Student: The target is a rubrerythrin diiron-binding domain-containing protein from an Aerophobetes bacterium: MTEKEKLLLALKSALDLEEDFIVKLVPIYQSLVRFSELSEKEKKYVENILSIMESDSVEHKRIVESLIKKIKMEEKDGYQEDAL

The starting antibody Fv, numbered sequentially along each chain, is: VH: QVQLQQSDAELVKPGASVKISCKASGYDFDFVIMHWVKQKPEQGLEWIGYIFDDIDRTKYNEKFKGKATLTADKSSSTAYMQLNSLTSEDSAVYFCKMHGSPYWGQGTTLTVSS VL: DIVMTQSQKFMSTSLGNRVSVTCKASQNVGYSVAWFQQKPGQSPKTLIYSASNRASGVPDRFTGSGSGTDFTLTINNVQSEDLAEYFCQQYYSYPFTFGGGTKLEIK

Backbone model:
């Protein structure tokens, strides 16, 4: 497996983690907080942090998607690719 | 009762800097995420950024990087926004807003005039 | 940037009527939408967040609905104090963005 292929697999794994956090984990943690014995102040604190973490993960996902796209475009044009 | 009290209206010349304050009262300032919003007549609302001082975190709208600097002082329960290199495009009403709650500051009108 | 579109800039209604303000996101924003009310000469007030959760102290006649790209603020039994401009905002993706606003007039 080439170094380029290893990088694409690592980026795909990172993308999957960000997606799982947004789609799966955030709703689970919101539910756990909602039904917890935390004070209302503590619930607000956790909900606010989850909101910001979700927005950060959306940003990270966009960055990783952009990198994957760029690498694949270079792969598509491979025989004209210059060395790094 | 929670109140966000902003500093008074400012009239300044182009090229100057201004620092707008937003003091929280009736609320524990710990773990507060404070947003800043710009409103111009006819142009609506723009999100500038937020500060989450507890974890030394700021986030900016790219349009305002270099224009705005967000800071906070937990001992006085006050968030600040500094605006640099002012032009007439910076003339607006600026609001602070607490994340995840209904509370907005009363607004600070900035007029940049030669 | 995600564009939040409020297609109706002005709406007119009568006291006691039901009115719906719509907001469309250019991309899926899940449930990360808030609604704000701004009365003339005042600062905004948060009405709704997470698409449907009323903020503290907001009357039950204000309801939010929707997910993904299409969102609605419904005002039941419109009162004279509901004369205001209404804005949606997404906070899913940076930069956070607002709709252009809908001014509610009462005949």
């Amino acid at each position: 497996m080439t170094e380029k292929e290893k990088l694409l697999l690592a980026l795909k794994s990172a993308l999957d983690l960000e997606e799982d956090f947004i789609v799966k984990l955030v709703p689970i943690y919101q539910s756990l907080v909602r039904f917890s014995e935390l004070s209302e102040k503590e619930k607000k604190y956790v909900e606010n942090i989850l909101s910001i973490m979700e927005s950060d993960s959306v940003e990270h996902k966009r960055i990783v998607e952009s990198l994957i796209k760029k690498i694949k475009m270079e792969e598509k044009d491979g025989y004209q690719e210059d060395a790094l | 009762q929670v109140q966000l009290q902003q500093s008074d209206a400012e009239l300044v010349k182009p090229g100057a800097s201004v620092k707008i304050s937003c003091k929280a009262s009736g609320y524990d300032f710990d773990f507060v995420i404070m947003h800043w919003v710009k409103q111009k007549p006819e142009q609506g609302l723009e999100w500038i950024g937020y500060i989450f001082d507890d974890i030394d975190r700021t986030k900016y709208n790219e349009k305002f990087k270099g224009k705005a600097t967000l800071t906070a002082d937990k001992s006085s329960s006050t968030a600040y926004m500094q605006l640099n290199s002012l032009t007439s495009e910076d003339s607006a009403v600026y609001f602070c807003k607490m994340h995840g709650s209904p509370y907005w500051g009363q607004g600070t009108t900035l007029t940049v005039s030669s | 940037d995600i564009v939040m579109t409020q297609s109706q800039k002005f709406m007119s209604t009568s006291l006691g009527n039901r009115v719906s303000v719509t907001c469309k996101a250019s991309q899926n924003v899940g449930y990360s939408v808030a609604w704000f009310q701004q009365k003339p000469g005042q600062s905004p007030k948060t009405l709704i967040y997470s698409a449907s959760n009323r903020a503290s102290g907001v009357p039950d006649r204000f309801t939010g609905s929707g997910s993904g790209t299409d969102f609605t603020l419904t005002i039941n039994n419109v009162q004279s104090e509901d004369l205001a401009e209404y804005f949606c905002q997404q906070y899913y993706s940076y930069p956070f963005t607002f709709g252009g606003g809908t001014k509610l007039e009462i005949k």

Tutor: All structures and binding effects here are computational predictions, with no experimental measurements behind them.

Student: What does VH V32→A do?

Tutor: Predicted binding is about the same, so the parent sequence stays. Neither valine nor alanine makes steady contact with the target from this CDR-H1 position. Nearby, VH F31 gains contact with target K41, and VH F52 and D54 engage target Y45, but these additions bring no clear benefit.

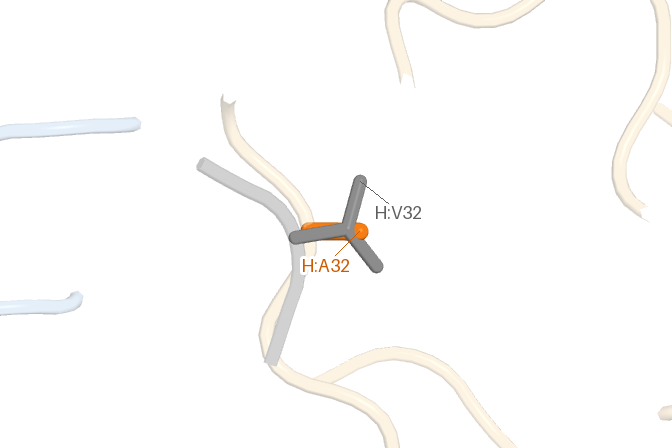
VH V32→A, with no target residue close enough to draw; close-ups show the old side chain in gray, the new one in orange and target residues in blue. Dashes in these pictures mark polar contacts in a single prediction; the text counts only contacts that most of the models share.

Student: How about VL Y94→H, in CDR-L3?

Tutor: That design is far less likely to bind, by the model, and is dropped. The tyrosine lies against target S55, D56 and E59, hydrogen-bonds to D56, and makes a backbone hydrogen bond to target R62. With histidine, no reliable binding arrangement emerges. Its smaller ring probably cannot match tyrosine's reach and coverage.

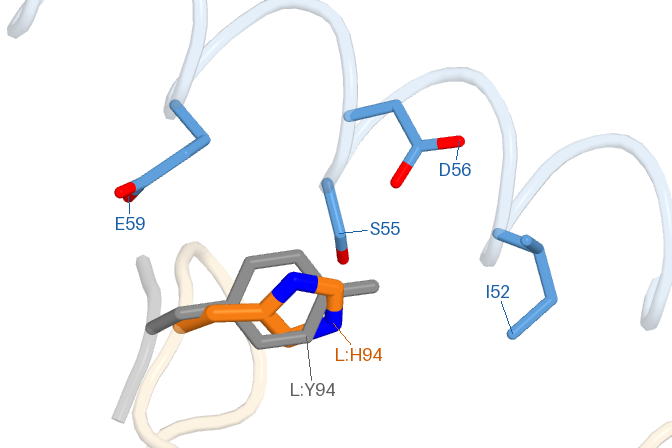
VL Y94→H, with target I52, S55, D56 and E59.

Student: And VH G100→P, in CDR-H3?

Tutor: The calculation has no real preference, and glycine stays. Its backbone hydrogen bond to target K44 gives way to a glancing contact between proline and target N48. VH H99 also loses its hydrogen bond to target S51, while VH F52 gains contact with target I52. The added nonpolar contact may offset the lost bonds.

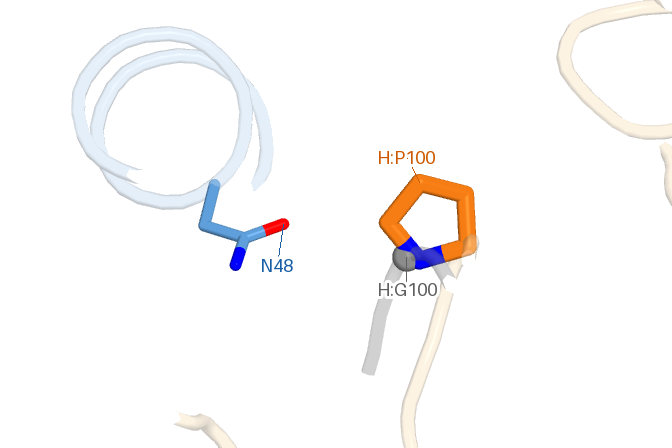
VH G100→P, with target N48.

Student: What about VH G100→S?

Tutor: Predicted binding is stronger, and this design becomes the parent sequence. Serine makes the same backbone hydrogen bond to target K44 as glycine, so the contacts do not explain the gain. One possibility is that a less flexible residue steadies the loop while preserving a bond that proline loses.

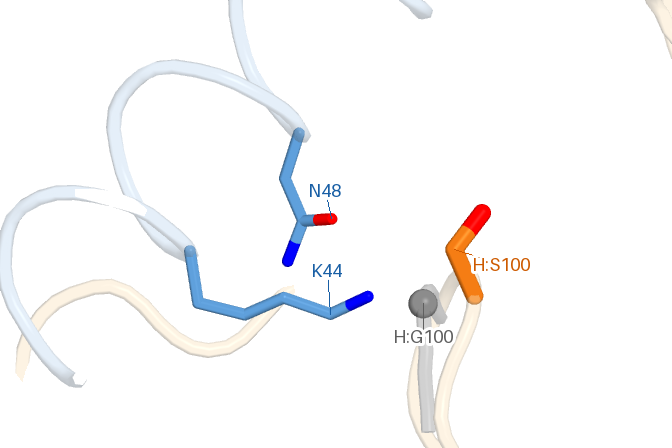
VH G100→S, with target K44 and N48.

Student: What happens with VH Y50→V + VL F96→M?

Tutor: The pair is heavily disfavored by the calculation, and neither mutation is kept. In the parent sequence, VH Y50 in CDR-H2 rests against target I52, and VL F96 in CDR-L3 against target S55. The variant cannot be placed on the target with confidence. Removing both rings plausibly takes away a broad supporting surface, but this design cannot apportion the damage.

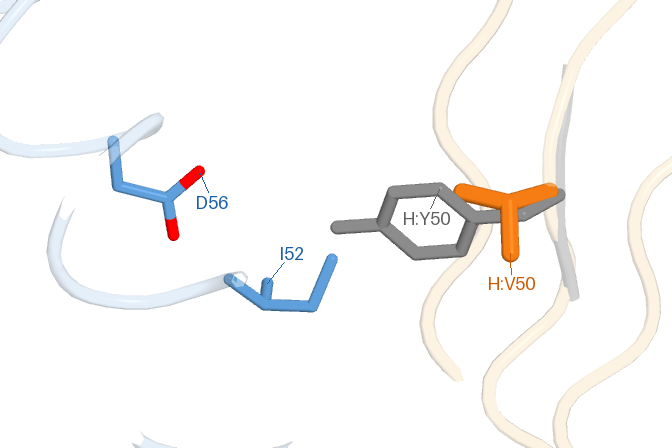
VH Y50→V, with the variant laid onto the earlier design's pose beside target I52 and D56.

Student: How does VH K59→Q + VL Y91→K fare?

Tutor: It is expected to be a weaker binder, so we keep the parent sequence. VH K59 in CDR-H2 forms a salt bridge with target E59, whereas neutral glutamine only brushes target D56. In CDR-L3, lysine at VL 91 retains the backbone hydrogen bond to target S55. Elsewhere, VL Y94 loses its close fit against target D56, and VH F31 gains contact with target K41. The missing salt bridge, the missing ring or both could be responsible.

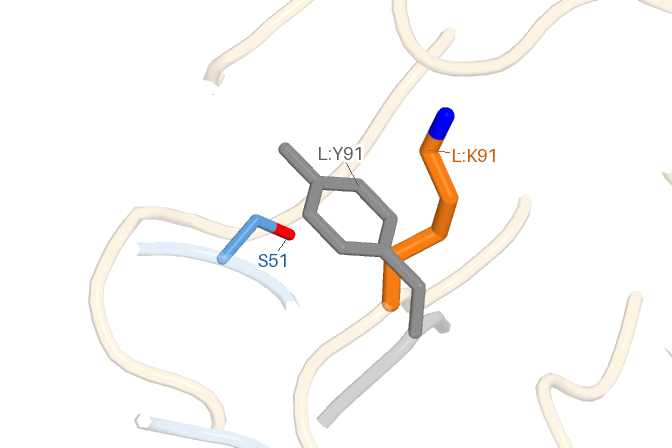
VL Y91→K, with target S51.

Student: What about VH F31→Y + VL V29→A?

Tutor: This design outperforms the parent sequence in silico, and both mutations carry forward. Phenylalanine at VH 31 contacts target Y45, while tyrosine reaches target K41 as well. VH D54 gains a hydrogen bond to target Y45, and VH D28 loses its close fit against K41. VL 29, in CDR-L1, has no steady target contact before or after. The visible changes cluster around the tyrosine, but that does not establish which mutation helps.

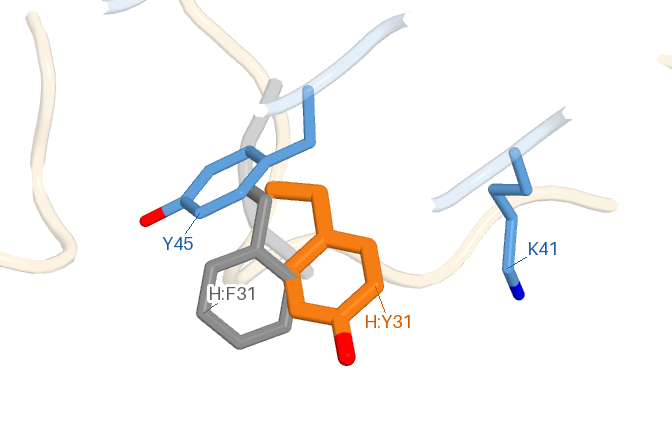
VH F31→Y, with target K41 and Y45.

Student: And VH Y27→L + VL Y94→R?

Tutor: Predicted binding is much weaker, and the pair is discarded. VH Y27 in CDR-H1 only grazes target K41, while VL Y94 has its extensive contacts with target S55, D56, E59 and R62. The variant yields no trustworthy pose. Arginine might seem suited to those acidic residues, but it lacks tyrosine's rigid ring. The histidine result makes VL 94 the likelier cause, though VH 27 may contribute.

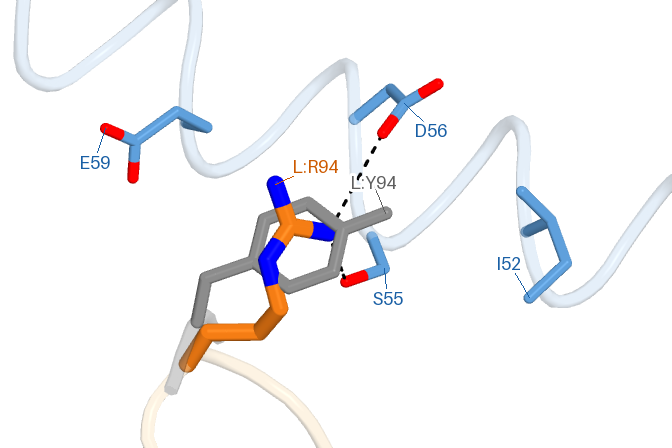
VL Y94→R, with target I52, S55, D56 and E59.

Student: What if VH 31 goes back, with Y31→F?

Tutor: The two perform about equally in silico, and tyrosine stays. Phenylalanine keeps the contact with target Y45 but not K41, and VH F52 and D54 lose their interactions with Y45. Since VL A29 is still present, this comparison isolates the hydroxyl and finds little effect. The earlier gain therefore cannot be credited to tyrosine alone.

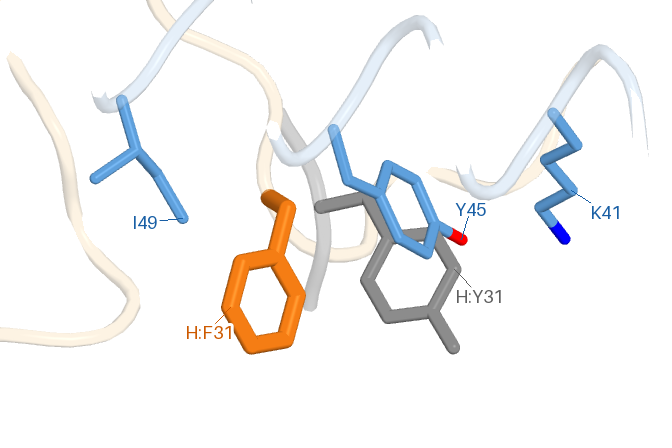
VH Y31→F, with target K41, Y45 and I49.

Student: What comes of VH Y50→V + VL S93→M?

Tutor: By the model, it is much less likely to bind, and we leave it behind. Valine loses the contact VH Y50 makes with target I52. In CDR-L3, methionine settles against target V58, where serine only skims V58 and R62. The interface also shifts: VH F29 meets target K41 and K44, and VH Y31 trades its K41 contact for a hydrogen bond to target N48. VL Y91 loses its backbone bond to target S55, and VL Y92 its contact with target E54. Both designs containing VH Y50→V suffer badly, which suggests that ring matters, although the mutation is not isolated.

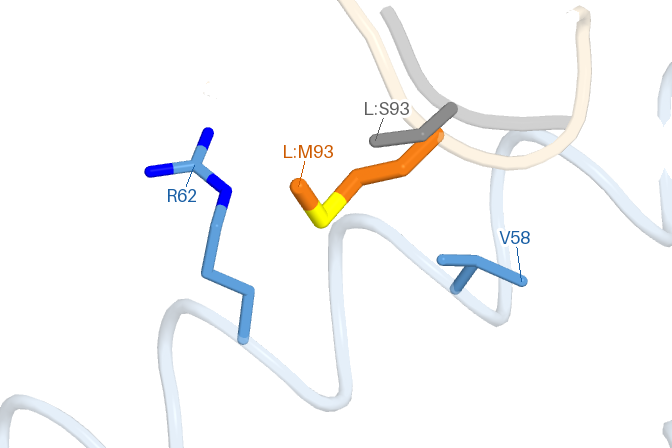
VL S93→M, with target V58 and R62.

Student: What does VL Y92→F do?

Tutor: Predicted binding is essentially unchanged, and the mutation is not adopted. Tyrosine lies against target E54 and V58; phenylalanine keeps both and adds target I22. This CDR-L3 position seems to work through its ring, with little need for the hydroxyl.

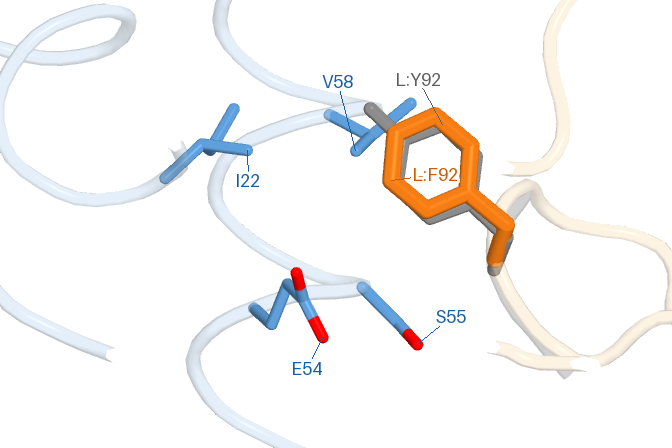
VL Y92→F, with target I22, E54, S55 and V58.

Student: And VL F96→L on its own?

Tutor: It underperforms severely in silico, so phenylalanine stays. The ring sits against target S55, and with leucine the model finds no convincing complex. Hydrophobicity alone appears insufficient. This position commonly lies where VH meets VL, so a flat ring may also support the shape of the binding site.

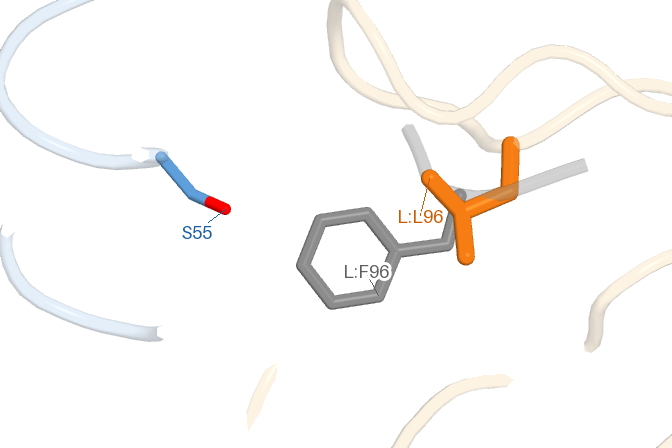
VL F96→L, with target S55.

Student: How about VH K59→H?

Tutor: It is expected to bind about as well, and the parent sequence is unchanged. The salt bridge to target E59 disappears, and histidine makes no steady contact in its place. That bridge seems dispensable, perhaps because water competes for the charges. This shifts suspicion for the earlier paired loss toward VL Y91→K, though glutamine need not behave like histidine.

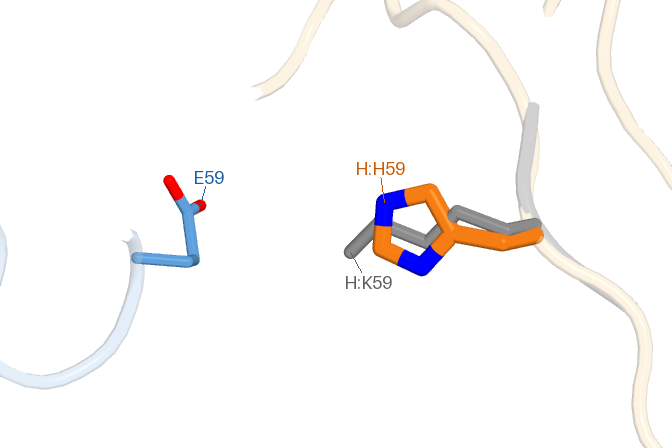
VH K59→H, with target E59.

Student: What happens with VL F96→G?

Tutor: The calculation strongly disfavors it, and it is set aside. Glycine removes the side chain that meets target S55, and no dependable pose remains. Together with leucine and the paired methionine design, this points to a need for phenylalanine's size and shape.

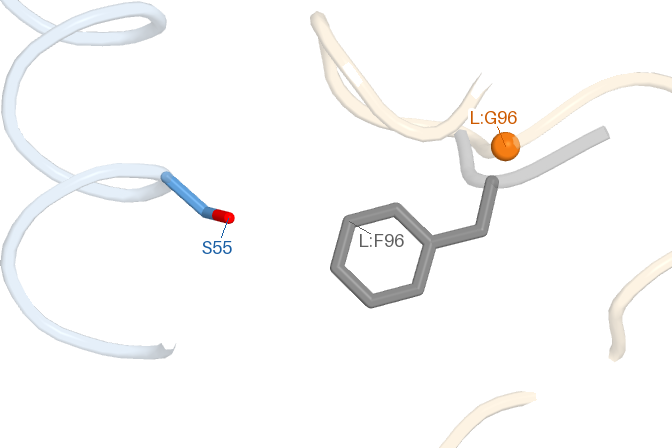
VL F96→G, with target S55.

Student: What about the framework mutation VL Y49→R?

Tutor: Predicted binding is weaker, so it is not carried forward. Tyrosine has only a light contact with target K44, while arginine forms a salt bridge with target E47. VH D28 regains its close fit against target K41, but the hydrogen bonds from VH S100 to target K44 and from VH D54 to target Y45 are lost. A positive charge near K44 may disturb the neighboring loop more than the bridge repays.

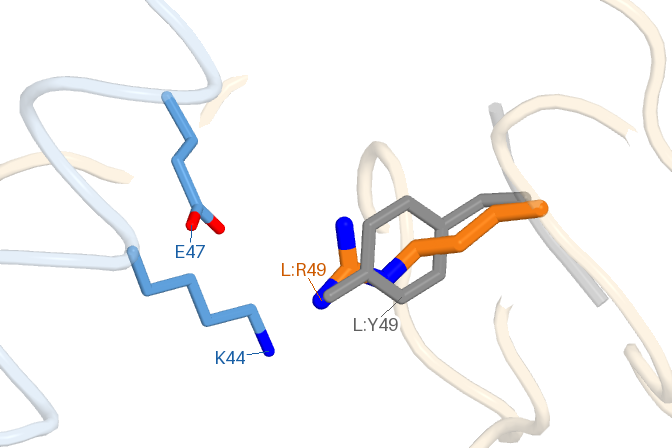
VL Y49→R, with target K44 and E47.

Student: And VH S100→L?

Tutor: This design is expected to be a stronger binder and becomes the parent sequence. Leucine retains serine's backbone hydrogen bond to target K44 without adding a steady contact, so the reason is unclear. It may fill space or shape the loop better, and serine's hydroxyl appears unnecessary.

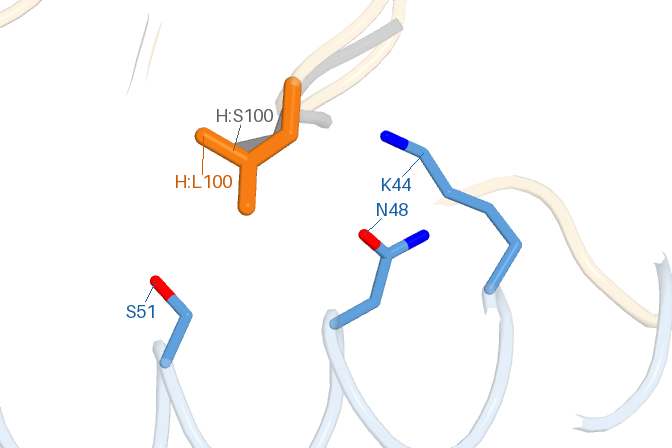
VH S100→L, with target K44, N48 and S51.

Student: Which design is best overall?

Tutor: That last one, carrying VH F31→Y + VH G100→L + VL V29→A relative to the start. Its predicted binding is much stronger than the starting design's, with moderate confidence in the modelled interface.

Its sequence is: VH: QVQLQQSDAELVKPGASVKISCKASGYDFDYVIMHWVKQKPEQGLEWIGYIFDDIDRTKYNEKFKGKATLTADKSSSTAYMQLNSLTSEDSAVYFCKMHLSPYWGQGTTLTVSS VL: DIVMTQSQKFMSTSLGNRVSVTCKASQNAGYSVAWFQQKPGQSPKTLIYSASNRASGVPDRFTGSGSGTDFTLTINNVQSEDLAEYFCQQYYSYPFTFGGGTKLEIK

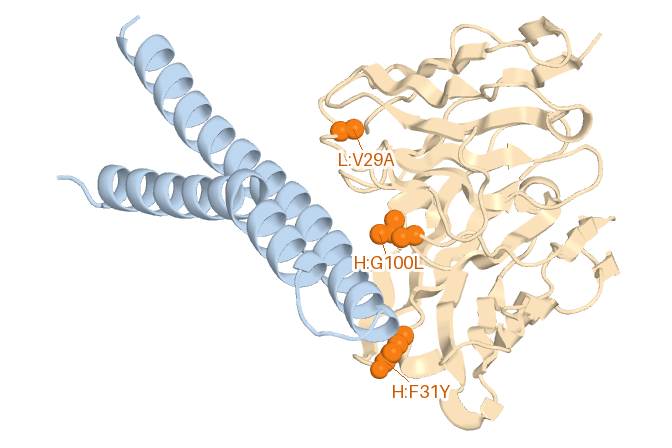
The final complex, with the target in pale blue, the binder in pale orange and side chains that differ from the start as orange spheres.

Student: So what does this target want from a binder?

Tutor: The predictions favor aromatic side chains along its helical surface from K41 to R62. The clearest preferences are VL Y94, against target S55, D56 and E59, and VL F96, against S55. VH Y50 over target I52 also looks important, as may VL Y91, though that evidence comes from paired mutations. Either tyrosine or phenylalanine suits VH 31, by target Y45, and VL 92, by target V58. At VH 100, leucine is favored most, with its backbone bond to target K44 intact.

The final model also has VH I33, F52 and H99 covering target N48, I49, S51 and I52, and VH R57 pairing with target D56, but these positions are untested. The predictions argue against shrinking the central rings or trading an aromatic residue for a positive charge just because an acid is nearby: the salt bridge at VH 59 appears optional, and the one gained at VL 49 comes with weaker predicted binding.